# Reading a binder's grip on the CadC ferredoxin

The target is CadC, the putative Rieske ferredoxin component of the CadABCD oxygenase from Sphingomonadaceae. The binder is an antibody Fv, a VH paired with a VL.

Target: MSISADDAASWHPITRSELIPEGEIFAATFGDREIAVYNVSGTFYATSNICTHAFALLSDGWLEDCVVECPLHNARFDVRDGAALASPAEGSLQCYPVRVADGVVEVSF

Starting design: VH: QVQLVESGGNVVQPGRSLRLSCTASGFTIIDSRMHWVRQAPDKGLEWVAIILAKTNVKFYADSVKGRFTISRDNSKDTLYLQMNSLRAEDTAVYYCAKEYWGRNDEGRMDVWGQGTTVTVSS VL: DIQMTQSPSTLSASVGDRVTITCRASQSIYDDLAWYQQKPGKAPKLLIYKADSLESGVPSRFSGSGSGTEFTLTISGLQPDDFATYYCQQSWSGTTFGQGTKVEIK

Co-folded model of the target and the binder:
């Protein structure tokens, strides 16, 4: 019997998948870790909720397709890989593995 | 009537600790981005720390990282600054300030307290 | 870090004068600039936000202009109540204040 690295990872429940409607951003906090979960046409992604440009939360911003826009200064990121897409955004967002297990969205870290 | 009142300033020796309080009235402190800003004698304003609305996300000036902690007690509408390992250069009047919240219109501090004085000397 | 440099550091003026204070940013901050007035022993008071928007209750003799890296605060018809120190503040990336400009009676 072998245990994959994914089986040894800590998976943390966020909420039920139907409670994050398409095009919505759900904010979750785990200790000092701020995580944003995105529903992009039924596929879930997760990144750090902290905008790299300014003192702002991405969950207060806007999601259009796979692009999240920070509420401050319109910094934009691709939620699938965290990539900064346009000035003033710089660097990339930390991403987290996401799965849906028994109707519950979970993230790993 | 939106108001902020600081307290807890004192004269202390280097290396000691002090906790400042800032009590809010006329608004709910958890709904606002809250700052500490200090001013050394005869000097300009220096930003110290921010705590974001509705979360415990915090940021600090490099000069205070690892020594100061911003926090709040939402049941008392009170903001705190815990200052550890105090140094002479921390001597200042400390203000708490409320940031105006508006979409794409953040970043300005529209309500300030009267300030509380911290003196760090031997 | 974005550095904010004000000029002049001190300005002497008479009641009725037009006073102009400048603030220069080390990089573009677009229009994310505020101006504050501070009198001795008092907290700063917000005057102008978003470079040129007048805060409610501030006299119309105060005006702001500029964008990018250069900004001005103008006081048209200086009054006795206007002798104070003025600070600019950027909010584009973090928060940084200028070093201040003291306006004194000539």
């Amino acid at each position: 019997m072998s245990i994959s690295a994914d089986d040894a990872a800590s998976w943390h429940p966020i909420t039920r998948s139907e409670l994050i409607p398409e095009g919505e951003i759900f904010a979750a906090t785990f200790g000092d870790r701020e995580i944003a979960v995105y529903n992009v046409s039924g596929t879930f992604y997760a990144t750090s909720n902290i905008c790299t440009h300014a003192f702002a939360l991405l969950s207060d911003g806007w999601l259009e397709d796979c692009v999240v826009e920070c509420p401050l200064h319109n910094a934009r990121f691709d939620v699938r890989d965290g990539a900064a897409l346009a000035s003033p955004a710089e660097g990339s967002l930390q991403c987290y593995p996401v799965r849906v297990a028994d109707g519950v969205v979970e993230v790993s870290f | 009537q939106v108001q902020l009142v600081e307290s807890g300033g004192n004269v202390v020796q280097p290396g000691r600790s002090l906790r400042l309080s800032c009590t809010a009235s006329g608004f709910t402190i958890i709904d606002s981005r809250m700052h500490w800003v200090r001013q050394a004698p005869d000097k300009g304003l220096e930003w110290v720390a921010i705590i974001l609305a509705k979360t415990n996300v915090k940021f600090y000036a490099d000069s205070v990282k690892g020594r100061f902690t911003i926090s709040r007690d939402n049941s008392k509408d009170t903001l705190y600054l815990q200052m550890n390992s105090l140094r002479a250069e921390d001597t200042a009047v400390y203000y708490c300030a409320k940031e105006y919240w508006g979409r794409n219109d953040e970043g300005r501090m529209d309500v300030w307290g009267q300030g509380t004085t911290v003196t760090v000397s031997s | 870090d974005i550095q904010m440099t004000q000029s002049p550091s001190t300005l002497s003026a008479s009641v009725g004068d037009r006073v102009t204070i400048t603030c220069r940013a080390s990089q573009s901050i677009y229009d994310d600039l505020a101006w504050y007035q501070q009198k001795p022993g008092k907290a700063p008071k917000l005057l102008i936000y978003k470079a040129d928007s007048l805060e409610s209750g501030v006299p119309s003799r105060f005006s702001g202009s500029g964008s990018g890296t250069e900004f001005t605060l103008t006081i048209s018809g200086l009054q006795p109540d206007d002798f104070a120190t003025y600070y600019c503040q950027q909010s584009w990336s973090g928060t940084t204040f200028g070093q201040g400009t003291k306006v004194e009676i000539k």

Rieske ferredoxins carry electrons to their partner oxygenases. The site here is mostly loop: Ile50, His53, Ala54, Phe55, Ala56 and Leu57 on one side, Pro71, Leu72, His73 and Pro88 on the other, with Glu34, Asp60 and Trp62 nearby.

In the starting design, VH Trp47, Ile50, Leu52 and Phe59 surround target Phe55, while VH Arg33 hydrogen-bonds to that residue's backbone. CDR-H3 reaches Trp62 and Leu72, and the VL covers His53, His73 and Pro88. Binder numbering runs sequentially along each chain.

The structures are modelled, and the binding verdicts are computed from them, not measured. Each candidate starts from the best design so far.

## VH T55S with VL T95L

Q: VH Thr55, in CDR-H2, packs against target Leu57. VL Thr95, in CDR-L3, has no steady contact. Does the candidate with both substitutions bind more tightly than the starting design?

A: Yes, tighter binding is predicted, and both substitutions are carried forward. Ser55 now only grazes Leu57, while VL Leu95 packs against Phe55. A greasy side chain beside an aromatic ring is a plausible gain, though the pair was never separated. The VL Ser91 backbone hydrogen bond to His73 is lost.

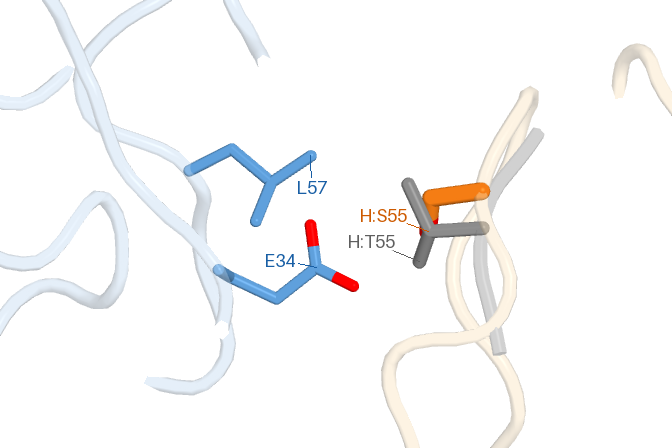
VH T55S near target Glu34 and Leu57, with the old side chain in gray, the new one in orange and the target in blue. These views use one predicted model apiece and draw its polar contacts as dashes; only those that persist from model to model count as bonds in the text.

## VH L52M with VH S55G

Q: VH Leu52 packs against target Phe55, Ala56 and Leu57; its CDR-H2 neighbor Ser55 just grazes Leu57. Do L52M and S55G hurt the binder's binding?

A: Yes, predicted binding is much weaker, and the best design so far stands. The model gives no trustworthy placement for this candidate, so its new contacts can't be read. Methionine is also hydrophobic, so polarity doesn't explain the drop, and glycine's added flexibility may contribute.

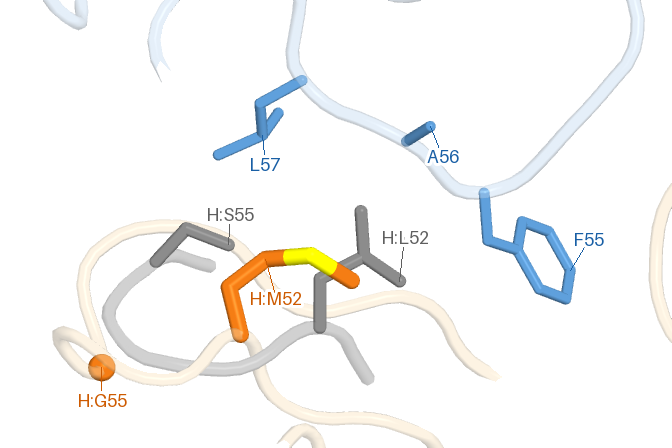
VH L52M and S55G near target Phe55, Ala56 and Leu57.

## VL W92F with VL G94S

Q: VL Trp92, in CDR-L3, packs against target His53, His73 and Pro88, and its backbone hydrogen-bonds to His53. VL Gly94 lightly touches Phe55. In which direction do W92F and G94S push binding?

A: Nowhere much; predicted binding is about the same, and the best design so far is kept. Phe92 still packs against His53 and Pro88 but loses His73 and the backbone hydrogen bond. Ser94 now packs against Phe55. The smaller aromatic ring may give up some contact that Ser94 makes good.

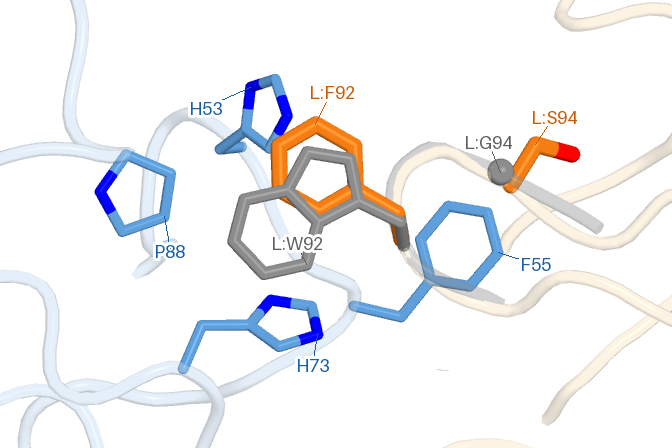
VL W92F and G94S near target His53, Phe55, His73 and Pro88.

## VH L52A with VH F59R

Q: VH Leu52 covers target Phe55, Ala56 and Leu57, and VH Phe59, also in CDR-H2, packs against Ile50 and Phe55. How do L52A and F59R alter the way the binder recognizes the target?

A: Recognition is predicted to worsen greatly, so neither substitution is kept. The modelled pose is too uncertain to assign new contacts. A likely reason is that alanine is too small and arginine too charged for a hydrophobic patch, but the two effects can't be divided.

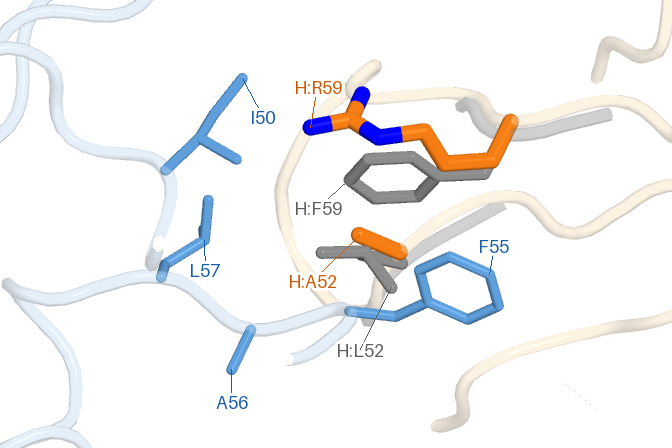
VH L52A and F59R, laid onto the earlier design's pose, near target Ile50, Phe55, Ala56 and Leu57.

## VH F59L with VH R103H

Q: VH Phe59 packs against target Ile50 and Phe55. VH Arg103, in CDR-H3, packs against Trp62. Is the candidate with F59L and R103H an improvement over the best design so far?

A: No, it's a large step backward by prediction, and the best design so far remains. The model doesn't settle on a dependable arrangement. Leucine stays hydrophobic but lacks an aromatic ring, which may matter beside Phe55; histidine's share of the loss is unknown.

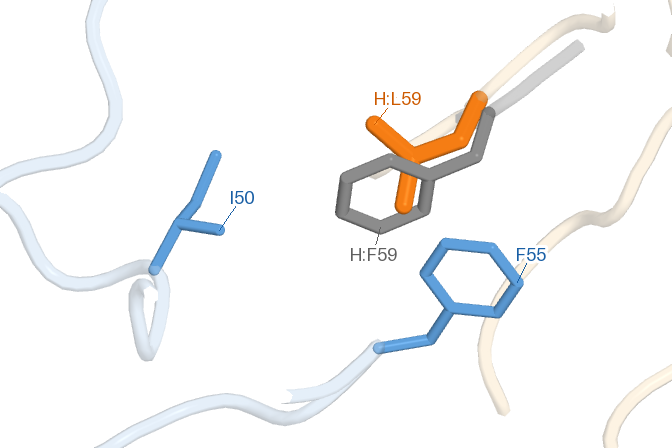
VH F59L near target Ile50 and Phe55.

## VH R103Y with VL W92N

Q: VH Arg103 packs against target Trp62. VL Trp92 packs against His53, His73 and Pro88, with a backbone hydrogen bond to His53. Does the candidate with R103Y and W92N bind more tightly than the best design so far?

A: No; weaker binding is predicted, and both substitutions are dropped. Tyr103 packs against Pro71 instead of Trp62. Asn92 keeps the backbone hydrogen bond but none of the packing, as might be expected when a small polar side chain replaces a large aromatic one. VL Leu95 also loses Phe55.

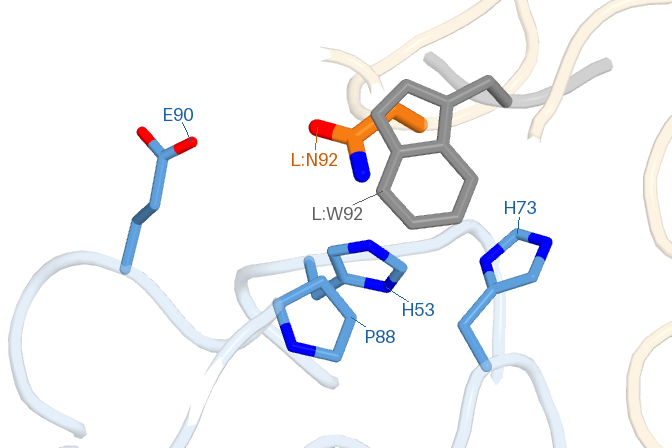
VL W92N near target His53, His73, Pro88 and Glu90.

## VH G102E with VH E106D

Q: Both positions lie in CDR-H3. VH Gly102 has no steady contact, and VH Glu106 packs against target Leu72. Do G102E and E106D hurt the binder's binding?

A: No, they're predicted to help, and this candidate becomes the best design so far. Asp106 still packs against Leu72 and adds a hydrogen bond to His73; Glu102 only brushes Leu72. The shorter acid may fit better here. VH Asn104 and Pro71 now pair backbone to backbone, and VL Trp92's backbone hydrogen-bonds to His73, while VL Leu95 loses its packing on Phe55.

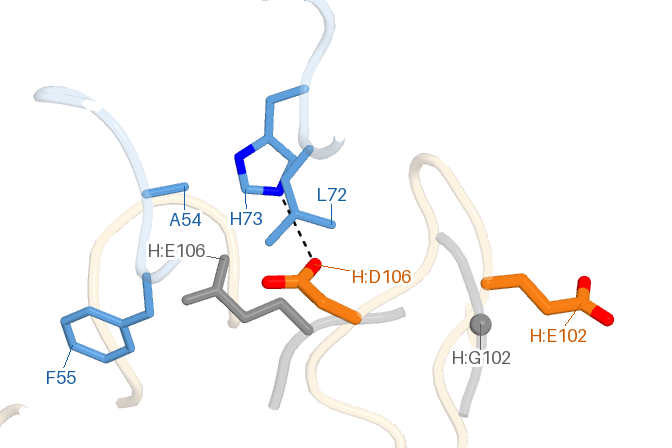
VH G102E and E106D near target Ala54, Phe55, Leu72 and His73.

## VH S55K with VL S91H

Q: VH Ser55 barely reaches target Leu57, and VL Ser91, in CDR-L3, lightly touches His73. In which direction do S55K and S91H push binding?

A: Downward, by prediction, so the best design so far is unchanged. Locally, contacts grow: Lys55 packs against Leu57, and the His91 backbone hydrogen-bonds to His73. Elsewhere, VH Trp101 loses Leu72, and VH Asn104 loses its hydrogen bonds to Pro71 and His73. Those CDR-H3 losses may outweigh the local gains.

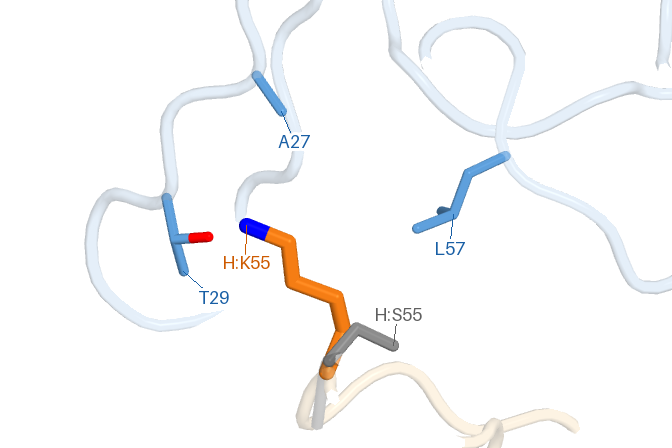
VH S55K near target Ala27, Thr29 and Leu57.

## VH L52D with VH R103A

Q: VH Leu52 packs against target Phe55, Ala56 and Leu57, and VH Arg103 against Trp62. How do L52D and R103A alter the way the binder recognizes the target?

A: Recognition is predicted to worsen severely, and neither substitution is carried forward. No reliable new interface emerges from the model. A charged aspartate probably sits poorly among hydrophobic residues, and alanine gives up most of arginine's reach, but the pair leaves the blame undivided.

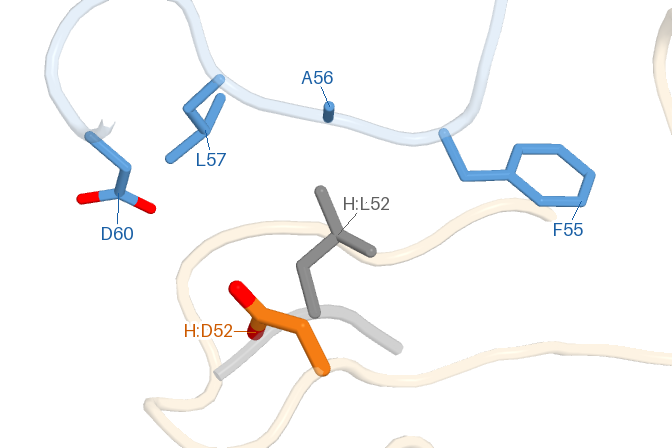
VH L52D near target Phe55, Ala56, Leu57 and Asp60.

## VH F59L with VH W101P

Q: VH Phe59 packs against target Ile50 and Phe55, while VH Trp101, in CDR-H3, packs against Pro71 and Leu72. Is the candidate with F59L and W101P an improvement over the best design so far?

A: No, prediction puts it far behind, and the best design so far holds. Its placement is too doubtful for a contact-by-contact reading. Both substitutions remove an aromatic side chain from the interface, a plausible shared cause.

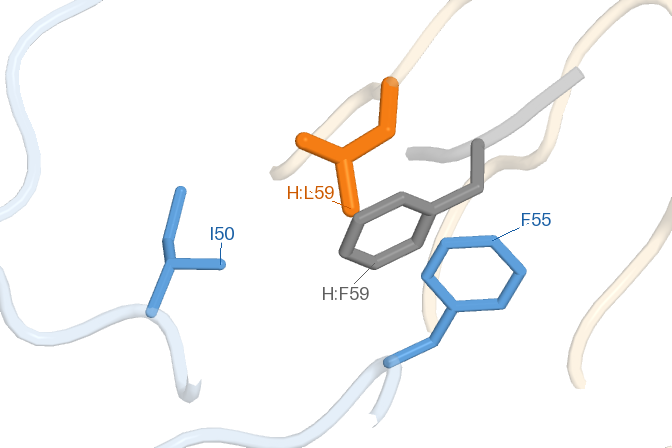
VH F59L near target Ile50 and Phe55.

## VH V57L with VH D106S

Q: VH Val57, in CDR-H2, packs against target Glu34 and Leu57. VH Asp106 packs against Leu72 and hydrogen-bonds to His73. Does the candidate with V57L and D106S bind more tightly than the best design so far?

A: No; much weaker binding is predicted, and both substitutions are set aside. Leu57 in the VH gains target Ile50 but loses Glu34. Ser106 keeps Leu72 without the hydrogen bond, perhaps because it lacks aspartate's charge. VH Leu52 and Trp101 each lose a leucine contact too.

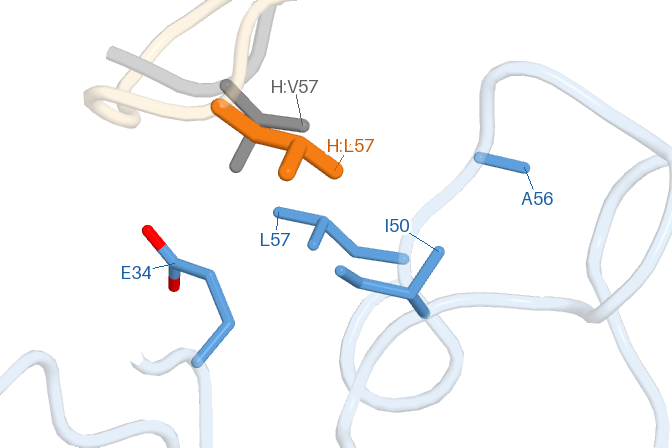
VH V57L near target Glu34, Ile50, Ala56 and Leu57.

## VH R33Y with VH F59Y

Q: VH Arg33, in CDR-H1, uses its side chain to hydrogen-bond to the backbone of target Phe55. VH Phe59 packs against Ile50 and Phe55. Do R33Y and F59Y hurt the binder's binding?

A: Yes, a large loss is predicted, and the best design so far stays. Tyr33 gains packing on Ala56 and hydrogen bonds to Asp60 and the Leu57 backbone, yet Tyr59 loses Ile50. Trp101, Asn104 and Asp106 in the VH also lose contacts with Leu72 or His73. The new bonds may not repay that wider disruption.

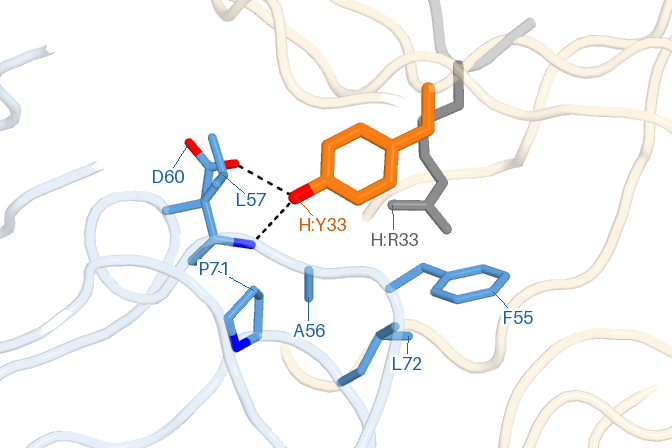
VH R33Y near target Phe55, Ala56, Leu57, Asp60, Pro71 and Leu72.

## VH R33F with VH R103W

Q: VH Arg33 hydrogen-bonds to the backbone of target Phe55, and VH Arg103 packs against Trp62. In which direction do R33F and R103W push binding?

A: Downward again in the prediction, so both arginines remain. Phe33 can't replace the side-chain hydrogen bond and only skims Phe55. Trp103 still packs against Trp62. VL Asp32 gains His73, but VH Asn104 loses its bond there, and Asp106 loses both Leu72 and His73.

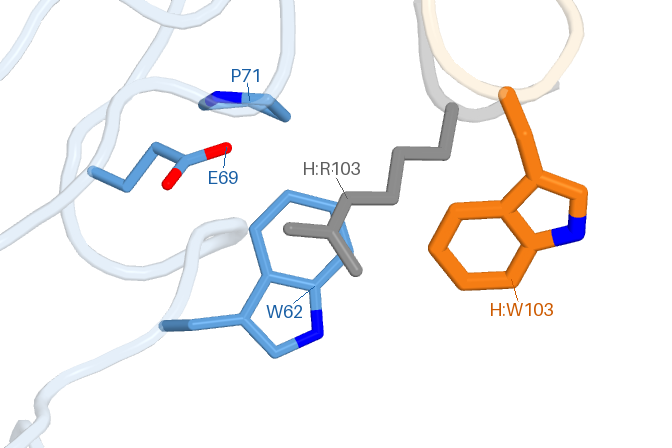
VH R103W near target Trp62, Glu69 and Pro71.

## VH F59H with VL L95M

Q: VH Phe59 packs against target Ile50 and Phe55, and VL Leu95 lightly touches Phe55. How do F59H and L95M alter the way the binder recognizes the target?

A: Recognition is predicted to worsen, and neither substitution is adopted. His59 keeps Phe55 but loses Ile50, which may reflect its more polar ring. VL Met95 makes the same faint contact as leucine, so the contacts offer no clear sign of its effect.

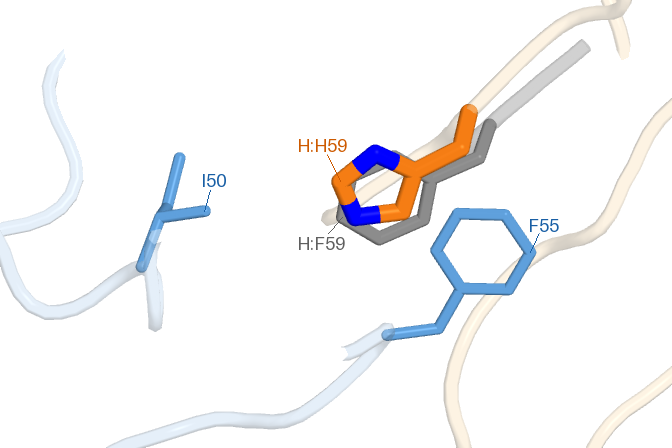
VH F59H near target Ile50 and Phe55.

## VH Y100P with VH N104G

Q: Both positions are in CDR-H3. VH Tyr100 has no steady contact. VH Asn104 pairs backbone to backbone with target Pro71, and its side chain hydrogen-bonds to the backbone of His73. Is the candidate with Y100P and N104G an improvement over the best design so far?

A: Yes, a large one by prediction, and it becomes the best design so far. Gly104 keeps the Pro71 pairing but has no side chain to hold His73. Pro100 still touches nothing steadily. Meanwhile VH Trp101 gains Asp60, and the VL Ser91 backbone hydrogen-bonds to His73. Proline stiffens a loop and glycine loosens it, so a resettled CDR-H3 is possible, but neither substitution can claim the credit.

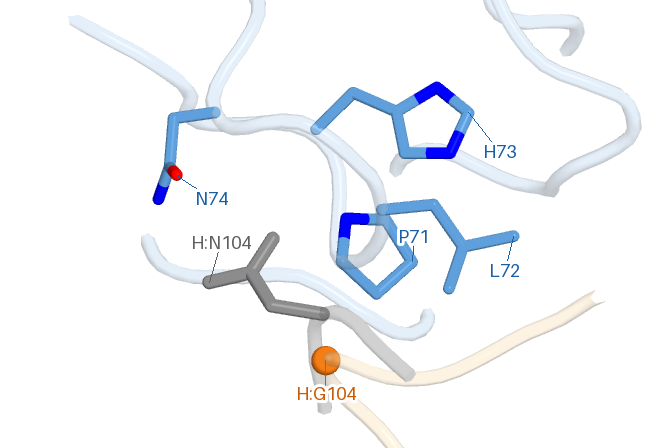
VH N104G near target Pro71, Leu72, His73 and Asn74.

## VH P100Y with VH D106E

Q: VH Pro100 has no steady contact, while VH Asp106 packs against target Leu72 and His73 and hydrogen-bonds to His73. Does the candidate with P100Y and D106E bind more tightly than the best design so far?

A: No; much weaker binding is predicted, and both substitutions are rejected. Glu106 only skims Leu72, possibly because its longer side chain suits the spot less well. VL Leu95 regains Phe55, but VH Val57 loses Ile50, VH Trp101 loses Asp60 and VL Ser91 loses its His73 bond.

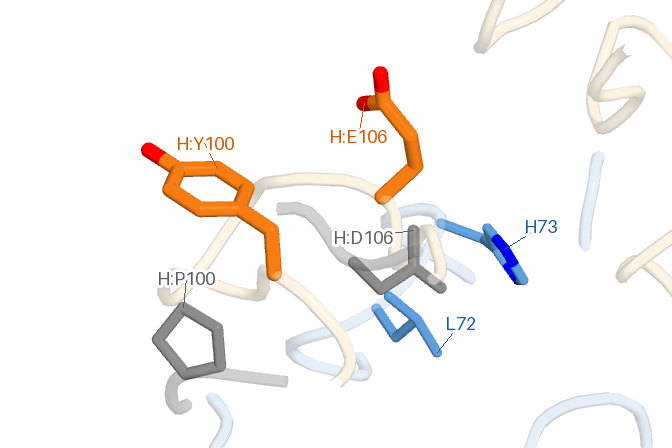
VH P100Y and D106E near target Leu72 and His73.

## VH D106E with VL Y30D

Q: VH Asp106 holds target Leu72 and His73, and VL Tyr30, in CDR-L1, has no steady contact. Do D106E and Y30D hurt the binder's binding?

A: Yes, severely, according to the prediction, and the best design so far is retained. Yet Glu106 keeps the packing and the hydrogen bond, and VL Asp30 touches nothing steadily. The contacts don't explain this loss.

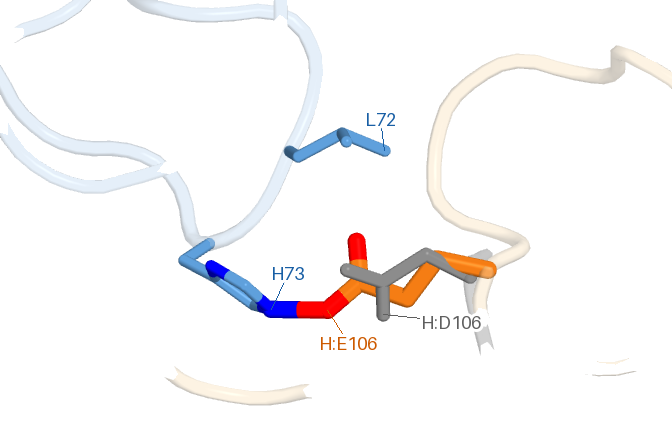
VH D106E near target Leu72 and His73.

## VH I50M with VH D106W

Q: VH Ile50, in CDR-H2, packs against target Phe55. VH Asp106 packs against Leu72 and His73 and hydrogen-bonds to His73. In which direction do I50M and D106W push binding?

A: Sharply downward in the prediction, so neither is carried forward. Met50 keeps Phe55, and Trp106 keeps its packing but not the hydrogen bond. VH Leu52 loses Phe55, while Trp101 and Arg103 lose Asp60. Tryptophan's bulk may disturb the neighboring contacts.

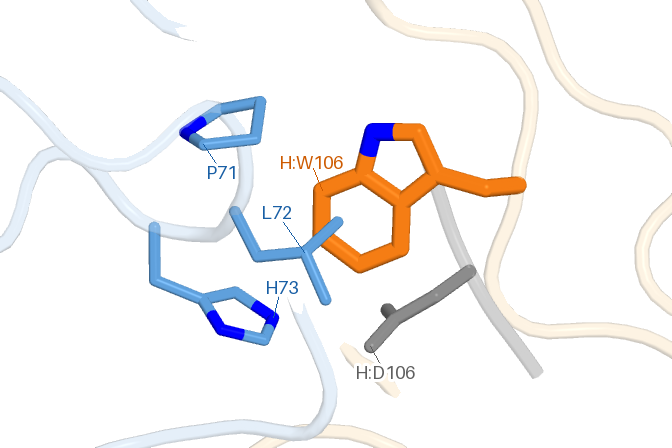
VH D106W near target Pro71, Leu72 and His73.

## The overall best

The candidate with VH Y100P and N104G finishes as the overall best, predicted to bind far better than the starting design. It also carries VH T55S, G102E and E106D, and VL T95L.

Final design: VH: QVQLVESGGNVVQPGRSLRLSCTASGFTIIDSRMHWVRQAPDKGLEWVAIILAKSNVKFYADSVKGRFTISRDNSKDTLYLQMNSLRAEDTAVYYCAKEPWERGDDGRMDVWGQGTTVTVSS VL: DIQMTQSPSTLSASVGDRVTITCRASQSIYDDLAWYQQKPGKAPKLLIYKADSLESGVPSRFSGSGSGTEFTLTISGLQPDDFATYYCQQSWSGLTFGQGTKVEIK

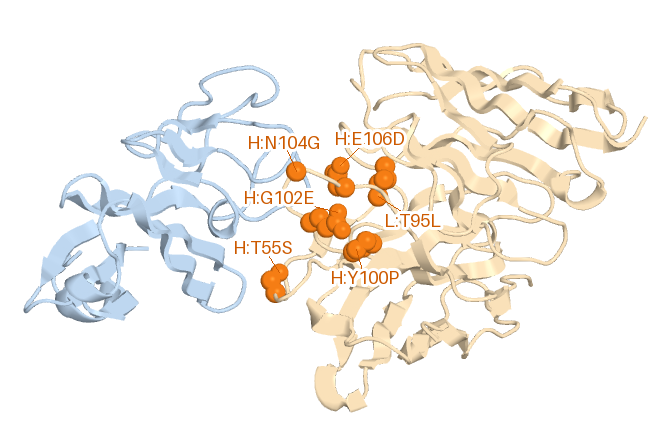
The whole final complex, with the target in pale blue, the binder in pale orange and the side chains that differ from the start as orange spheres.

## What this target wants from a binder

The predictions favor a hydrophobic CDR-H2 around target Phe55. VH Phe59 is the clearest case: leucine, arginine, tyrosine and histidine all do worse there, though always alongside another substitution. Leucine is likewise preferred at VH 52 over methionine, alanine and aspartate. Valine at VH 57 is worth keeping, with less evidence.

At VH 33, arginine's side-chain hydrogen bond to the Phe55 backbone looks useful, since neither tyrosine nor phenylalanine does as well. Arginine also looks best at VH 103, where it packs against Trp62 and, in the final design, hydrogen-bonds to the Asp60 backbone.

Facing Leu72 and His73, VH 106 favors a short acidic side chain. Glutamate, serine and tryptophan all appear in weaker candidates, although contacts alone don't always show why. VH Trp101 supplies aromatic packing on Asp60, Pro71 and Leu72. Proline at VH 100 and glycine at VH 104 are worth keeping together, as their separate effects are unknown.

On the VL, position 92 wants an aromatic: phenylalanine roughly holds its own, while asparagine appears in a weaker candidate.

The predictions advise against charge or lost bulk in the Phe55 pocket, and against judging a substitution by its local contacts alone. Several candidates gain a contact in one place and lose more elsewhere.